A phenylalanine on a loop of the target stood out at this binding site, with two helices of the binder resting against it. The target was an ATP-binding cassette domain-containing protein from a Leptospiraceae bacterium, possibly a single domain of it, and the binder was a 72-residue minibinder. All structures and binding outcomes described here were computational estimates, and none was measured.

Target sequence: MRLLDLTDVNVGYGHTVVAGPITLTLQSGSALLIAGPNGAGKTTLLRTIVGFQKPISGTIQRFTDRLALVPQSGNRNTDMPMSIQSALQYAHPDYVRPGSLLCKNRVSNDTDRALEIVGLLERRRMQIANCSGGEWQRFLIARALLLNPEILILDEPMSALDQDARRSLIDLLQSLRSNRERPMGLILTGHELNASGMYTDVYSLKVH

Starting binder: MSEEVKELIEAAKELLEELAKEEDEEKIRRISRVLYVLFQEIFVNGMGNDEAMEALKSLIKEFVEILEKIKR

Backbone model:
Amino acid sequence: MRLLDLTDVNVGYGHTVVAGPITLTLQSGSALLIAGPNGAGKTTLLRTIVGFQKPISGTIQRFTDRLALVPQSGNRNTDMPMSIQSALQYAHPDYVRPGSLLCKNRVSNDTDRALEIVGLLERRRMQIANCSGGEWQRFLIARALLLNPEILILDEPMSALDQDARRSLIDLLQSLRSNRERPMGLILTGHELNASGMYTDVYSLKVH
Amino acid sequence: MSEEVKELIEAAKELLEELAKEEDEEKIRRISRVLYVLFQEIFVNGMGNDEAMEALKSLIKEFVEILEKIKR
């Protein structure tokens, strides 16, 4: 089942193209690697795919509106006294629209399930400041899962992880693709040299 | 505030303007979905910056107000 089509897409800022032209297709259950060196426009491309900005030219057809983004492991503020559970509840779509008791129960249940999927449920009360790099990455994935995505977009998800954490993350991502009811399509960025065998397709970007 | 967070906030403002005048239910759902992703991004990248967090609260308030008007 087709999830996303790009046809002759150029991305960038104003009229300055940083990546493209790009023609590619994502299917349900696929794992697409967008490979390229730093400065090749990978993050700009992902932001354009998710809809933060429009392409400079070309067309993007989305056959689903259920996209979610896992950004690069960014800086996190260690000064905030917030548990993983609390931070994840703030990220739930229904948290923005608080209402009935059913909404609060749904937020709590969805949060616990996302934490269970990424292997953080037993640590849900841990402070964000105490997360390892791997635990922080899993939190970001749990946060994205709250949007119930059909396309999960991950910006260089392996770059800050040691070998064991990379292997664990690959296992998690492969399990997300095998969801029986609706296999998730994955778009990841990174370097080809670190290919793990999990990718079904590779698209290479060149520095523009 | 970082340039990246400023760009995310500006993207959210543009999408809110688009949402406010949109009547097609499929497009409303699509724009709303992108805004949820933007809010998540602004929160993580702006965490610990008071100006960014105030901007995020304002964006969310506007989003809710627009959605309430759409519901009639």

That phenylalanine was target Phe52. The binder's second helix ran across it and on toward target Leu140, Arg143 and Leu147. The first helix formed salt bridges with target Arg47, and the third lay beside target Val96 and Arg97. Each mutant was made from, and compared with, the best design so far, called the baseline.

## Mutant 1: Glu41Asn

Binder Glu41, on the second helix, packed against target Phe52, Leu69 and Pro71. Its replacement with asparagine was favored by the calculation and became the baseline. Asn41 kept those neighbors and added a hydrogen bond to the backbone of target Leu69. A short, neutral amide probably suited this nonpolar setting better than a carboxylate, which is costly to withdraw from water. Nearby, binder Val37 gained contact with target Ala68, while contacts around target Arg143 rearranged.

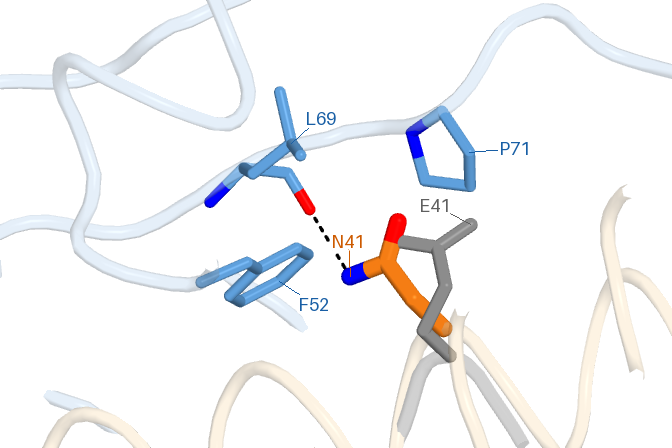
Binder Glu41Asn beside target Phe52, Leu69 and Pro71, with the old side chain gray, the new one orange and target residues blue. The close-ups each come from a single predicted structure, whose polar contacts are dashed; a bond that most other predictions lack is treated as absent in the text.

## Mutant 2: Leu67Phe

On the binder's third helix, Leu67 had no consistent contact with the target. Phenylalanine here was predicted to weaken binding and was not kept. The ring did reach target Arg97, so a new contact was no guarantee of a gain, and the contacts left the decline unexplained.

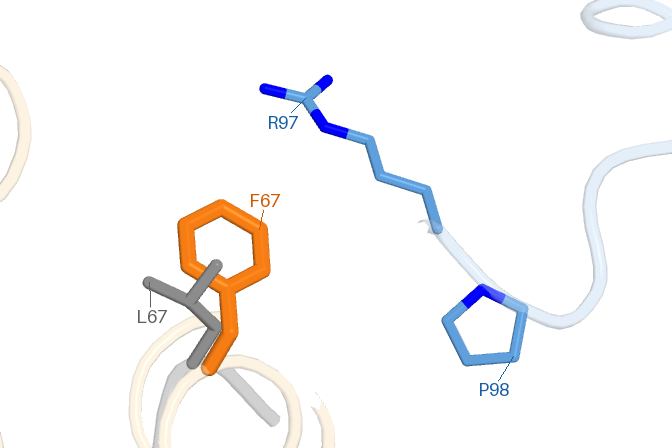
Binder Leu67Phe near target Arg97 and Pro98.

## Mutant 3: Tyr36His

Binder Tyr36, on the second helix, lay against target Pro93 and Val96. The predicted effect of histidine was positive, and it joined Asn41 in the baseline. His36 still touched Pro93 but no longer reached Val96. The smaller ring may have fitted more easily beside this target loop, although no new contact accounted for the improvement.

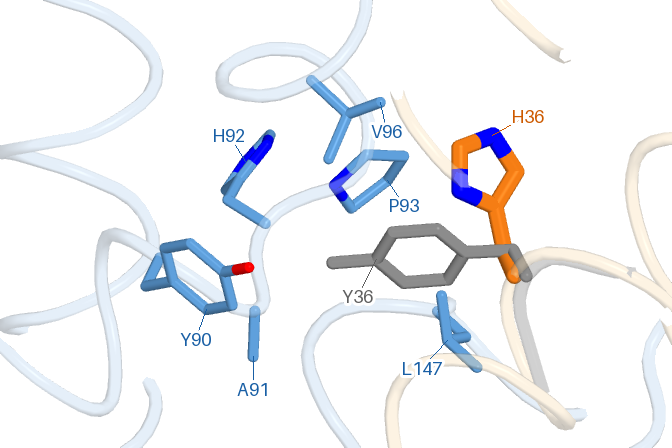
Binder Tyr36His with target Tyr90, Ala91, His92, Pro93, Val96 and Leu147.

## Mutant 4: Leu38Ile

Binder Leu38 was one of the second-helix residues resting on target Phe52. Exchanging it for its isomer was computed to be strongly unfavorable, so leucine stayed. Ile38 still touched the ring, but binder Asn41 lost both its Phe52 contact and its hydrogen bond to target Leu69, and binder Val37 lost target Ala68. Isoleucine branches closer to the backbone than leucine, which may have shifted how the helix sat. New contacts with target Asn77 and Met82 evidently did not compensate.

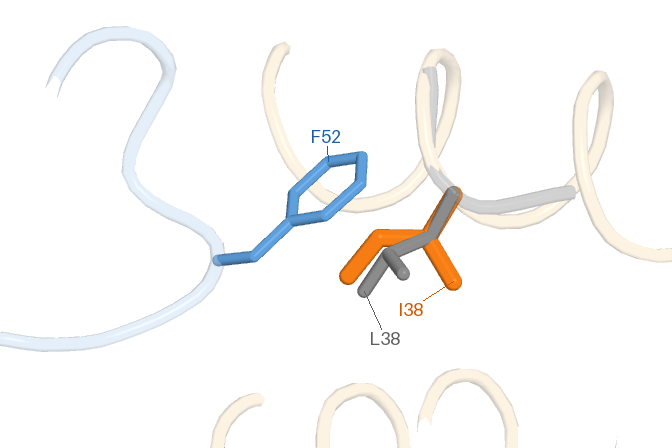
Binder Leu38Ile against target Phe52.

## Mutant 5: Glu4Asp+Met47Gln

Glu4, on the binder's first helix, formed a salt bridge with target Arg47. Binder Met47, in the loop after the second helix, packed against target Thr78, Met80 and Trp136. The pair of replacements was disfavored by the calculation and dropped. Asp4 preserved the salt bridge, while Gln47 touched target Asn77 and Met80 but not Trp136. Losing nonpolar contact with the tryptophan was a plausible cause, though this mutant could not separate the two replacements.

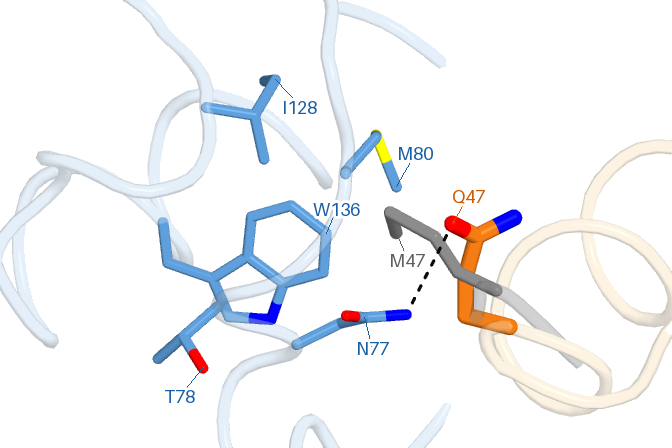
Binder Met47Gln among target Asn77, Thr78, Met80, Ile128 and Trp136.

## Mutant 6: Phe43Trp+Leu67Asp

Binder Phe43, late in the second helix, touched target Met80 and Arg143, while binder Leu67 only grazed target Arg97. Together the replacements were predicted to strengthen binding, and both entered the baseline. Trp43 kept the old contacts and extended to target Ala87 and Phe139, suggesting that the larger indole filled nonpolar space the phenyl ring had left open. Asp67 formed a salt bridge with target Arg97, and another appeared between binder Arg30 and target Asp65. This comparison alone could not divide the credit.

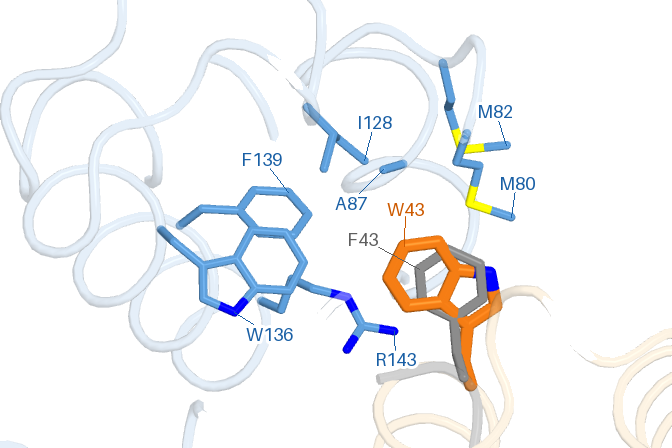
Binder Phe43Trp surrounded by target Met80, Met82, Ala87, Ile128, Trp136, Phe139 and Arg143.

## Mutant 7: Met47Thr

In this baseline, binder Met47 lay against target Asn77, Met80 and Trp136. Threonine was expected to hurt binding, and methionine was retained. Thr47 merely brushed target Asn75 and Met80. Like glutamine before it, it lost Trp136, supporting the inference that this position benefited from a long, nonpolar side chain.

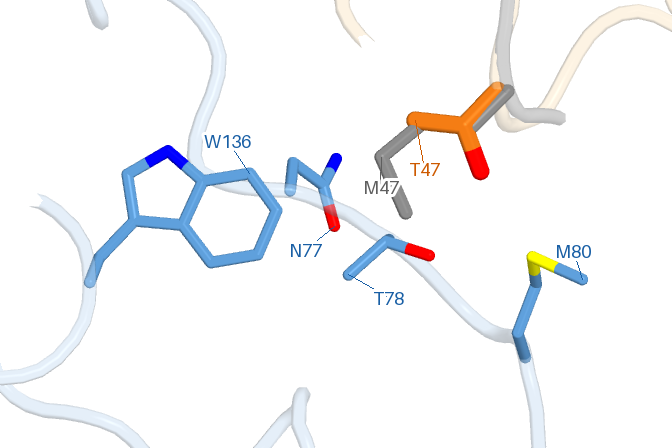
Binder Met47Thr near target Asn77, Thr78, Met80 and Trp136.

## Mutant 8: Val34Ile

Binder Val34, on the second helix, covered target Gly51 and Phe52. Isoleucine was computed to be about neutral and was not adopted. It touched the same residues, so the extra carbon appeared to be accommodated without finding anything new. The salt bridge from binder Arg29 to target Asp65 disappeared at no evident net cost.

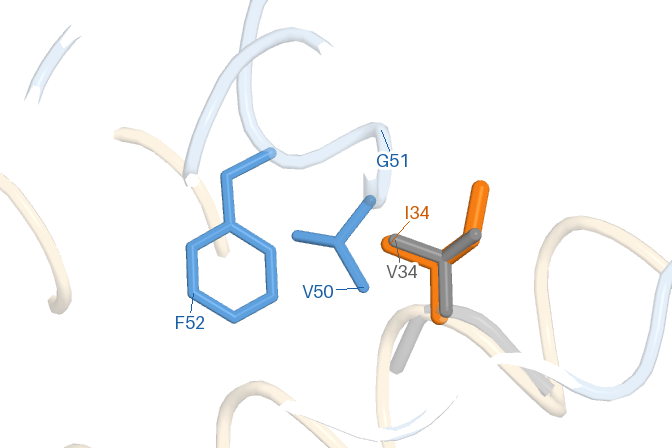
Binder Val34Ile beside target Val50, Gly51 and Phe52.

## Mutant 9: Val44Tyr

Near the end of the second helix, binder Val44 packed against target Pro71 and Leu140. The predicted effect of tyrosine was strongly negative, and valine stayed. Tyr44 added contacts with target Ser73 and Trp136 and hydrogen bonds to the backbone of target Gln72 and Ser73. However, binder Asn41 lost its hydrogen bond to target Leu69, binder Val37 lost target Ala68, and binder Leu8 lost target Arg47. The bulky ring probably made its own contacts by displacing the helix, with losses resembling those of Leu38Ile.

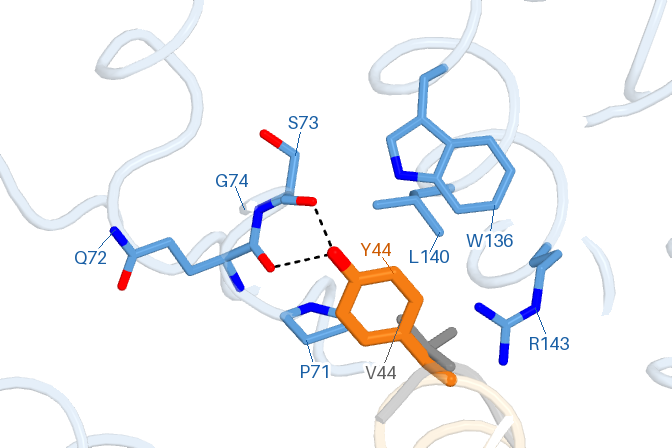
Binder Val44Tyr with target Pro71, Gln72, Ser73, Gly74, Trp136, Leu140 and Arg143.

## Mutant 10: Glu68Leu

Binder Glu68, on the third helix, made only glancing contact with target Pro98. With leucine, predicted binding was essentially unchanged, and so the baseline stood. Leu68 did pack against the proline, but this contact at the rim of the site was presumably too small to matter.

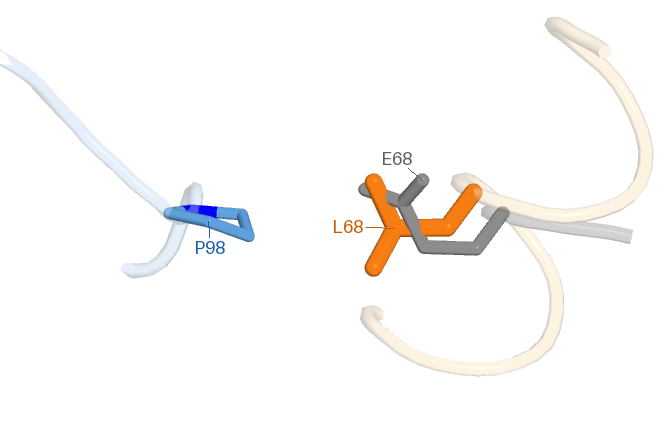
Binder Glu68Leu next to target Pro98.

## Mutant 11: Val34Ile+Glu68Leu

This mutant combined replacements at binder Val34, over target Gly51 and Phe52, and binder Glu68, just within reach of target Pro98. The calculation showed no real preference for the pair, and it was not kept. Ile34 and Leu68 made the same contacts as they had separately, with no sign of reinforcing each other.

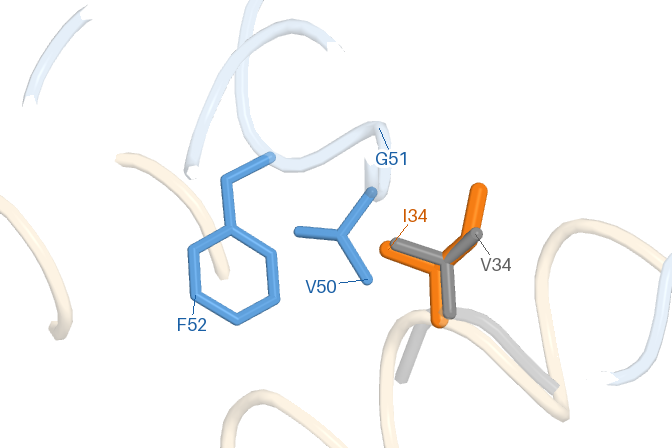
Binder Val34Ile, from the double mutant, with target Val50, Gly51 and Phe52.

## Mutant 12: Leu38Phe+Asn41His

Binder Leu38 and Asn41 both touched target Phe52, and Asn41 also met target Pro71 and hydrogen-bonded to the backbone of target Leu69. The double replacement was strongly disfavored by the calculation and discarded. No reliable bound arrangement emerged, so new contacts could not be assigned. Two rings on neighboring helical turns may have overcrowded the surface around Phe52, but either replacement alone could have been responsible.

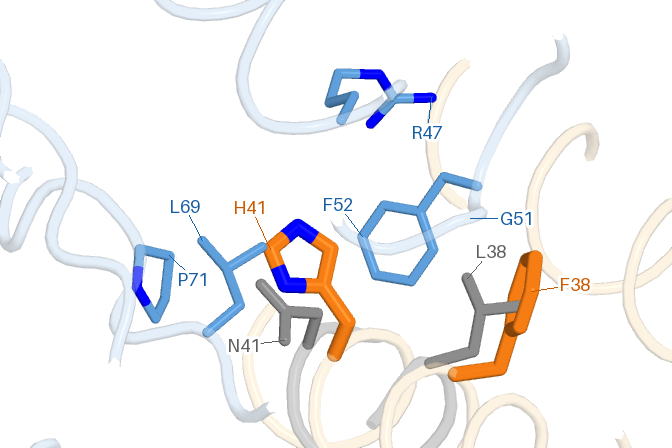
Binder Leu38Phe+Asn41His with target Arg47, Gly51, Phe52, Leu69 and Pro71.

## Mutant 13: Lys13Arg+Ala55Glu

Neither Lys13 on the binder's first helix nor Ala55 on its third had a lasting target contact. The predicted effect of replacing both was negligible, and the baseline remained. Arg13 and Glu55 also stayed clear of the target, which likely explained the indifference.

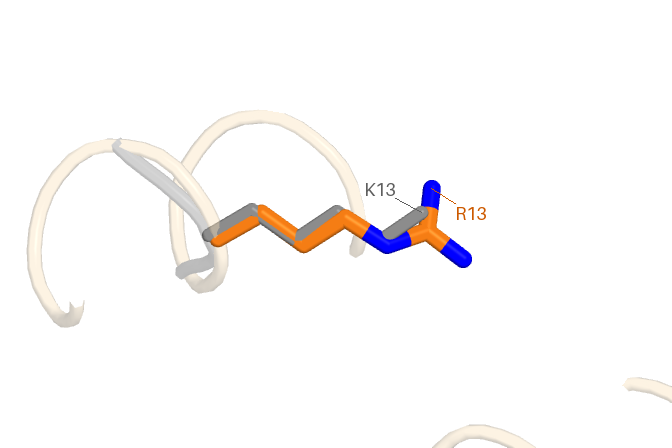
Binder Lys13Arg, with no target residue close enough to be drawn.

## Mutant 14: Asp67Leu

Binder Asp67 formed a salt bridge with target Arg97, and this mutant restored the original leucine while keeping Trp43. The reversion was expected neither to help nor to hurt appreciably, so aspartate stayed. Leu67 made no consistent target contact, and binder Gln40 lost its hydrogen bond to the backbone of target Ala91. The salt bridge thus appeared dispensable, perhaps because water competes well for charges at the rim. This pointed to Trp43 as the main source of the gain in mutant 6.

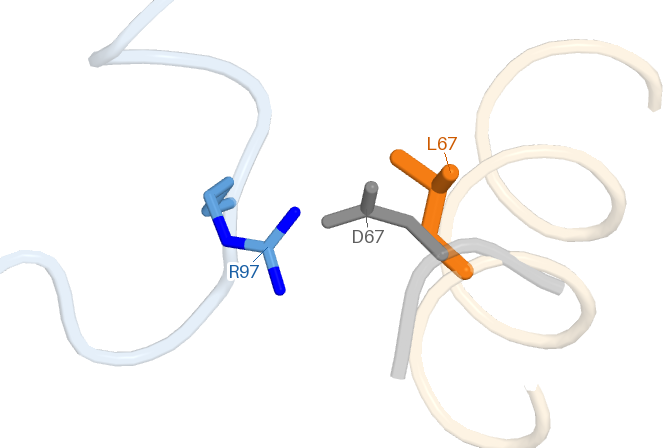
Binder Asp67Leu near target Arg97.

## Mutant 15: Glu23Lys

Binder Glu23 sat in the loop between the first two helices, without a regular partner on the target. Reversing its charge was computed to make little difference and was not carried forward. Lys23 found no partner either, and was probably too distant for its charge to count.

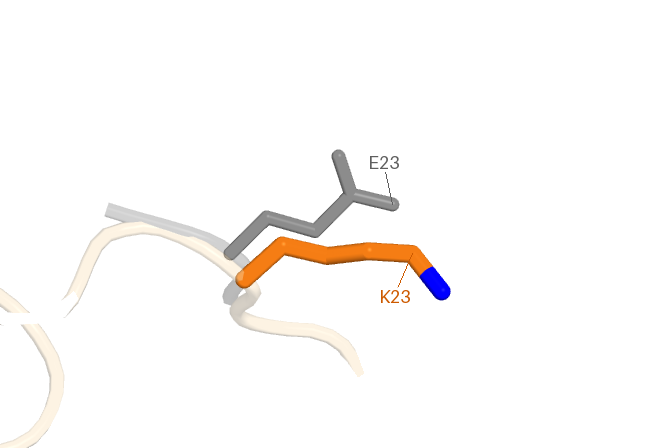
Binder Glu23Lys, with no target residue near enough to show.

## Mutant 16: Asn49Asp

Binder Asn49, in the loop leading to the third helix, had no persistent target contact. Aspartate left predicted binding about where it was, and asparagine was kept. Asp49 likewise remained off the interface. The salt bridge between binder Arg30 and target Asp65 was lost, suggesting that it contributed little.

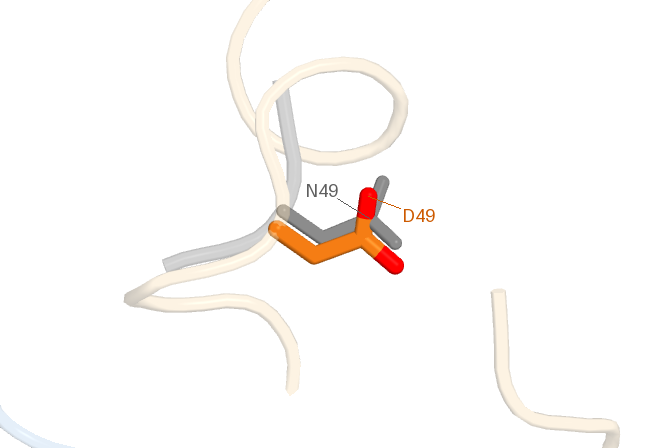
Binder Asn49Asp, with no target residue in drawing range.

## Mutant 17: Val34Ile+Ile70Lys

Binder Val34 rested on target Gly51 and Phe52, whereas Ile70, near the end of the binder's third helix, did not regularly touch the target. The calculation rated this pair about level with the baseline, and neither replacement was adopted. Ile34 again reproduced the contacts of valine, and Lys70 did not engage the target, so the interface had little reason to respond.

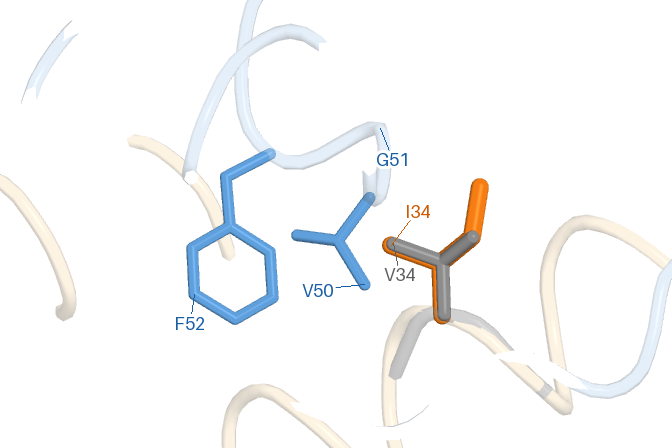
Binder Val34Ile, from the mutant also carrying Ile70Lys, with target Val50, Gly51 and Phe52.

## Mutant 18: Val37Tyr

In the middle of the second helix, binder Val37 was enclosed by target Phe52, Ala68, Leu69 and Leu147. Tyrosine was predicted to weaken binding greatly and was rejected. The mutant could not be placed on the target with confidence. Most likely, a hollow that fitted valine had no room for a phenol ring.

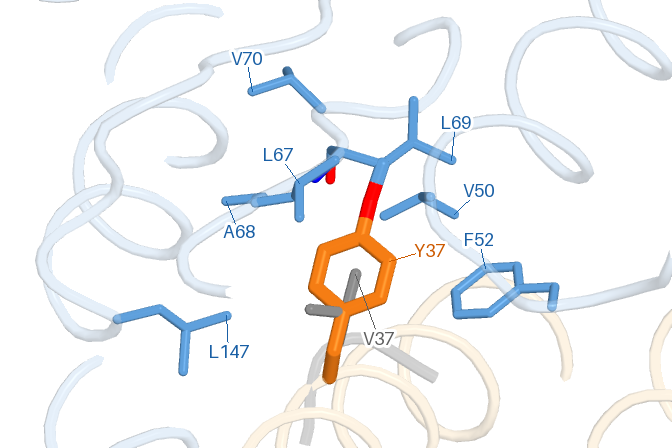
Binder Val37Tyr among target Val50, Phe52, Leu67, Ala68, Leu69, Val70 and Leu147.

## The resulting design

The best design overall was mutant 6, carrying Tyr36His+Glu41Asn+Phe43Trp+Leu67Asp relative to the start. Its predicted binding was far better than that of the starting binder, and its interface was modelled with confidence.

Final binder: MSEEVKELIEAAKELLEELAKEEDEEKIRRISRVLHVLFQNIWVNGMGNDEAMEALKSLIKEFVEIDEKIKR

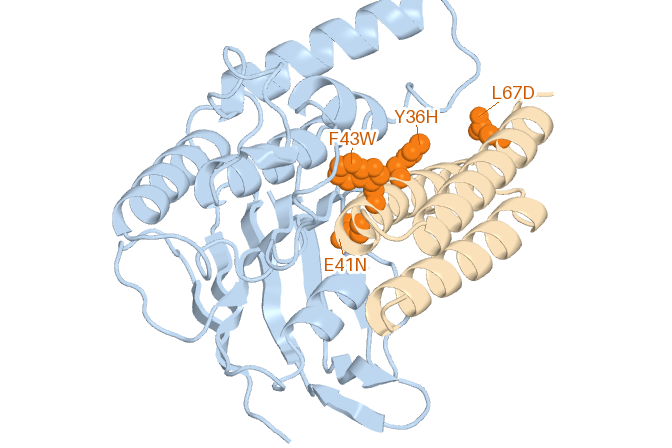
The whole final complex, with the target pale blue, the binder pale orange and the side chains that differ from the start as orange spheres.

## What the predictions favored

The binder's second helix carried the interface. Around target Phe52, the predictions favored compact nonpolar side chains: valine or isoleucine at binder position 34, valine at 37 and leucine at 38. They preferred asparagine to glutamate at 41, where a neutral amide could bond to the backbone of target Leu69, and histidine to tyrosine at 36, beside target Pro93. Binder Gln40 hydrogen-bonded to the backbone of target Ala91 and Arg143, but was never varied.

Extra bulk was favored at binder position 43, where tryptophan reached target Ala87 and Phe139. Next to it, the predictions preferred a small valine at 44, against target Pro71 and Leu140, and a long, nonpolar methionine at 47, against target Met80 and Trp136.

The replacements to avoid, by these predictions, were tyrosine at binder positions 37 and 44, isoleucine at 38, Leu38Phe+Asn41His, threonine at 47 and phenylalanine at 67. Individual salt bridges to target Asp65 and Arg97, and charge changes away from the site, counted for little. Above all, the predictions favored side chains that fitted the available space while leaving binder Val37 and Asn41 seated against target Ala68 and Leu69.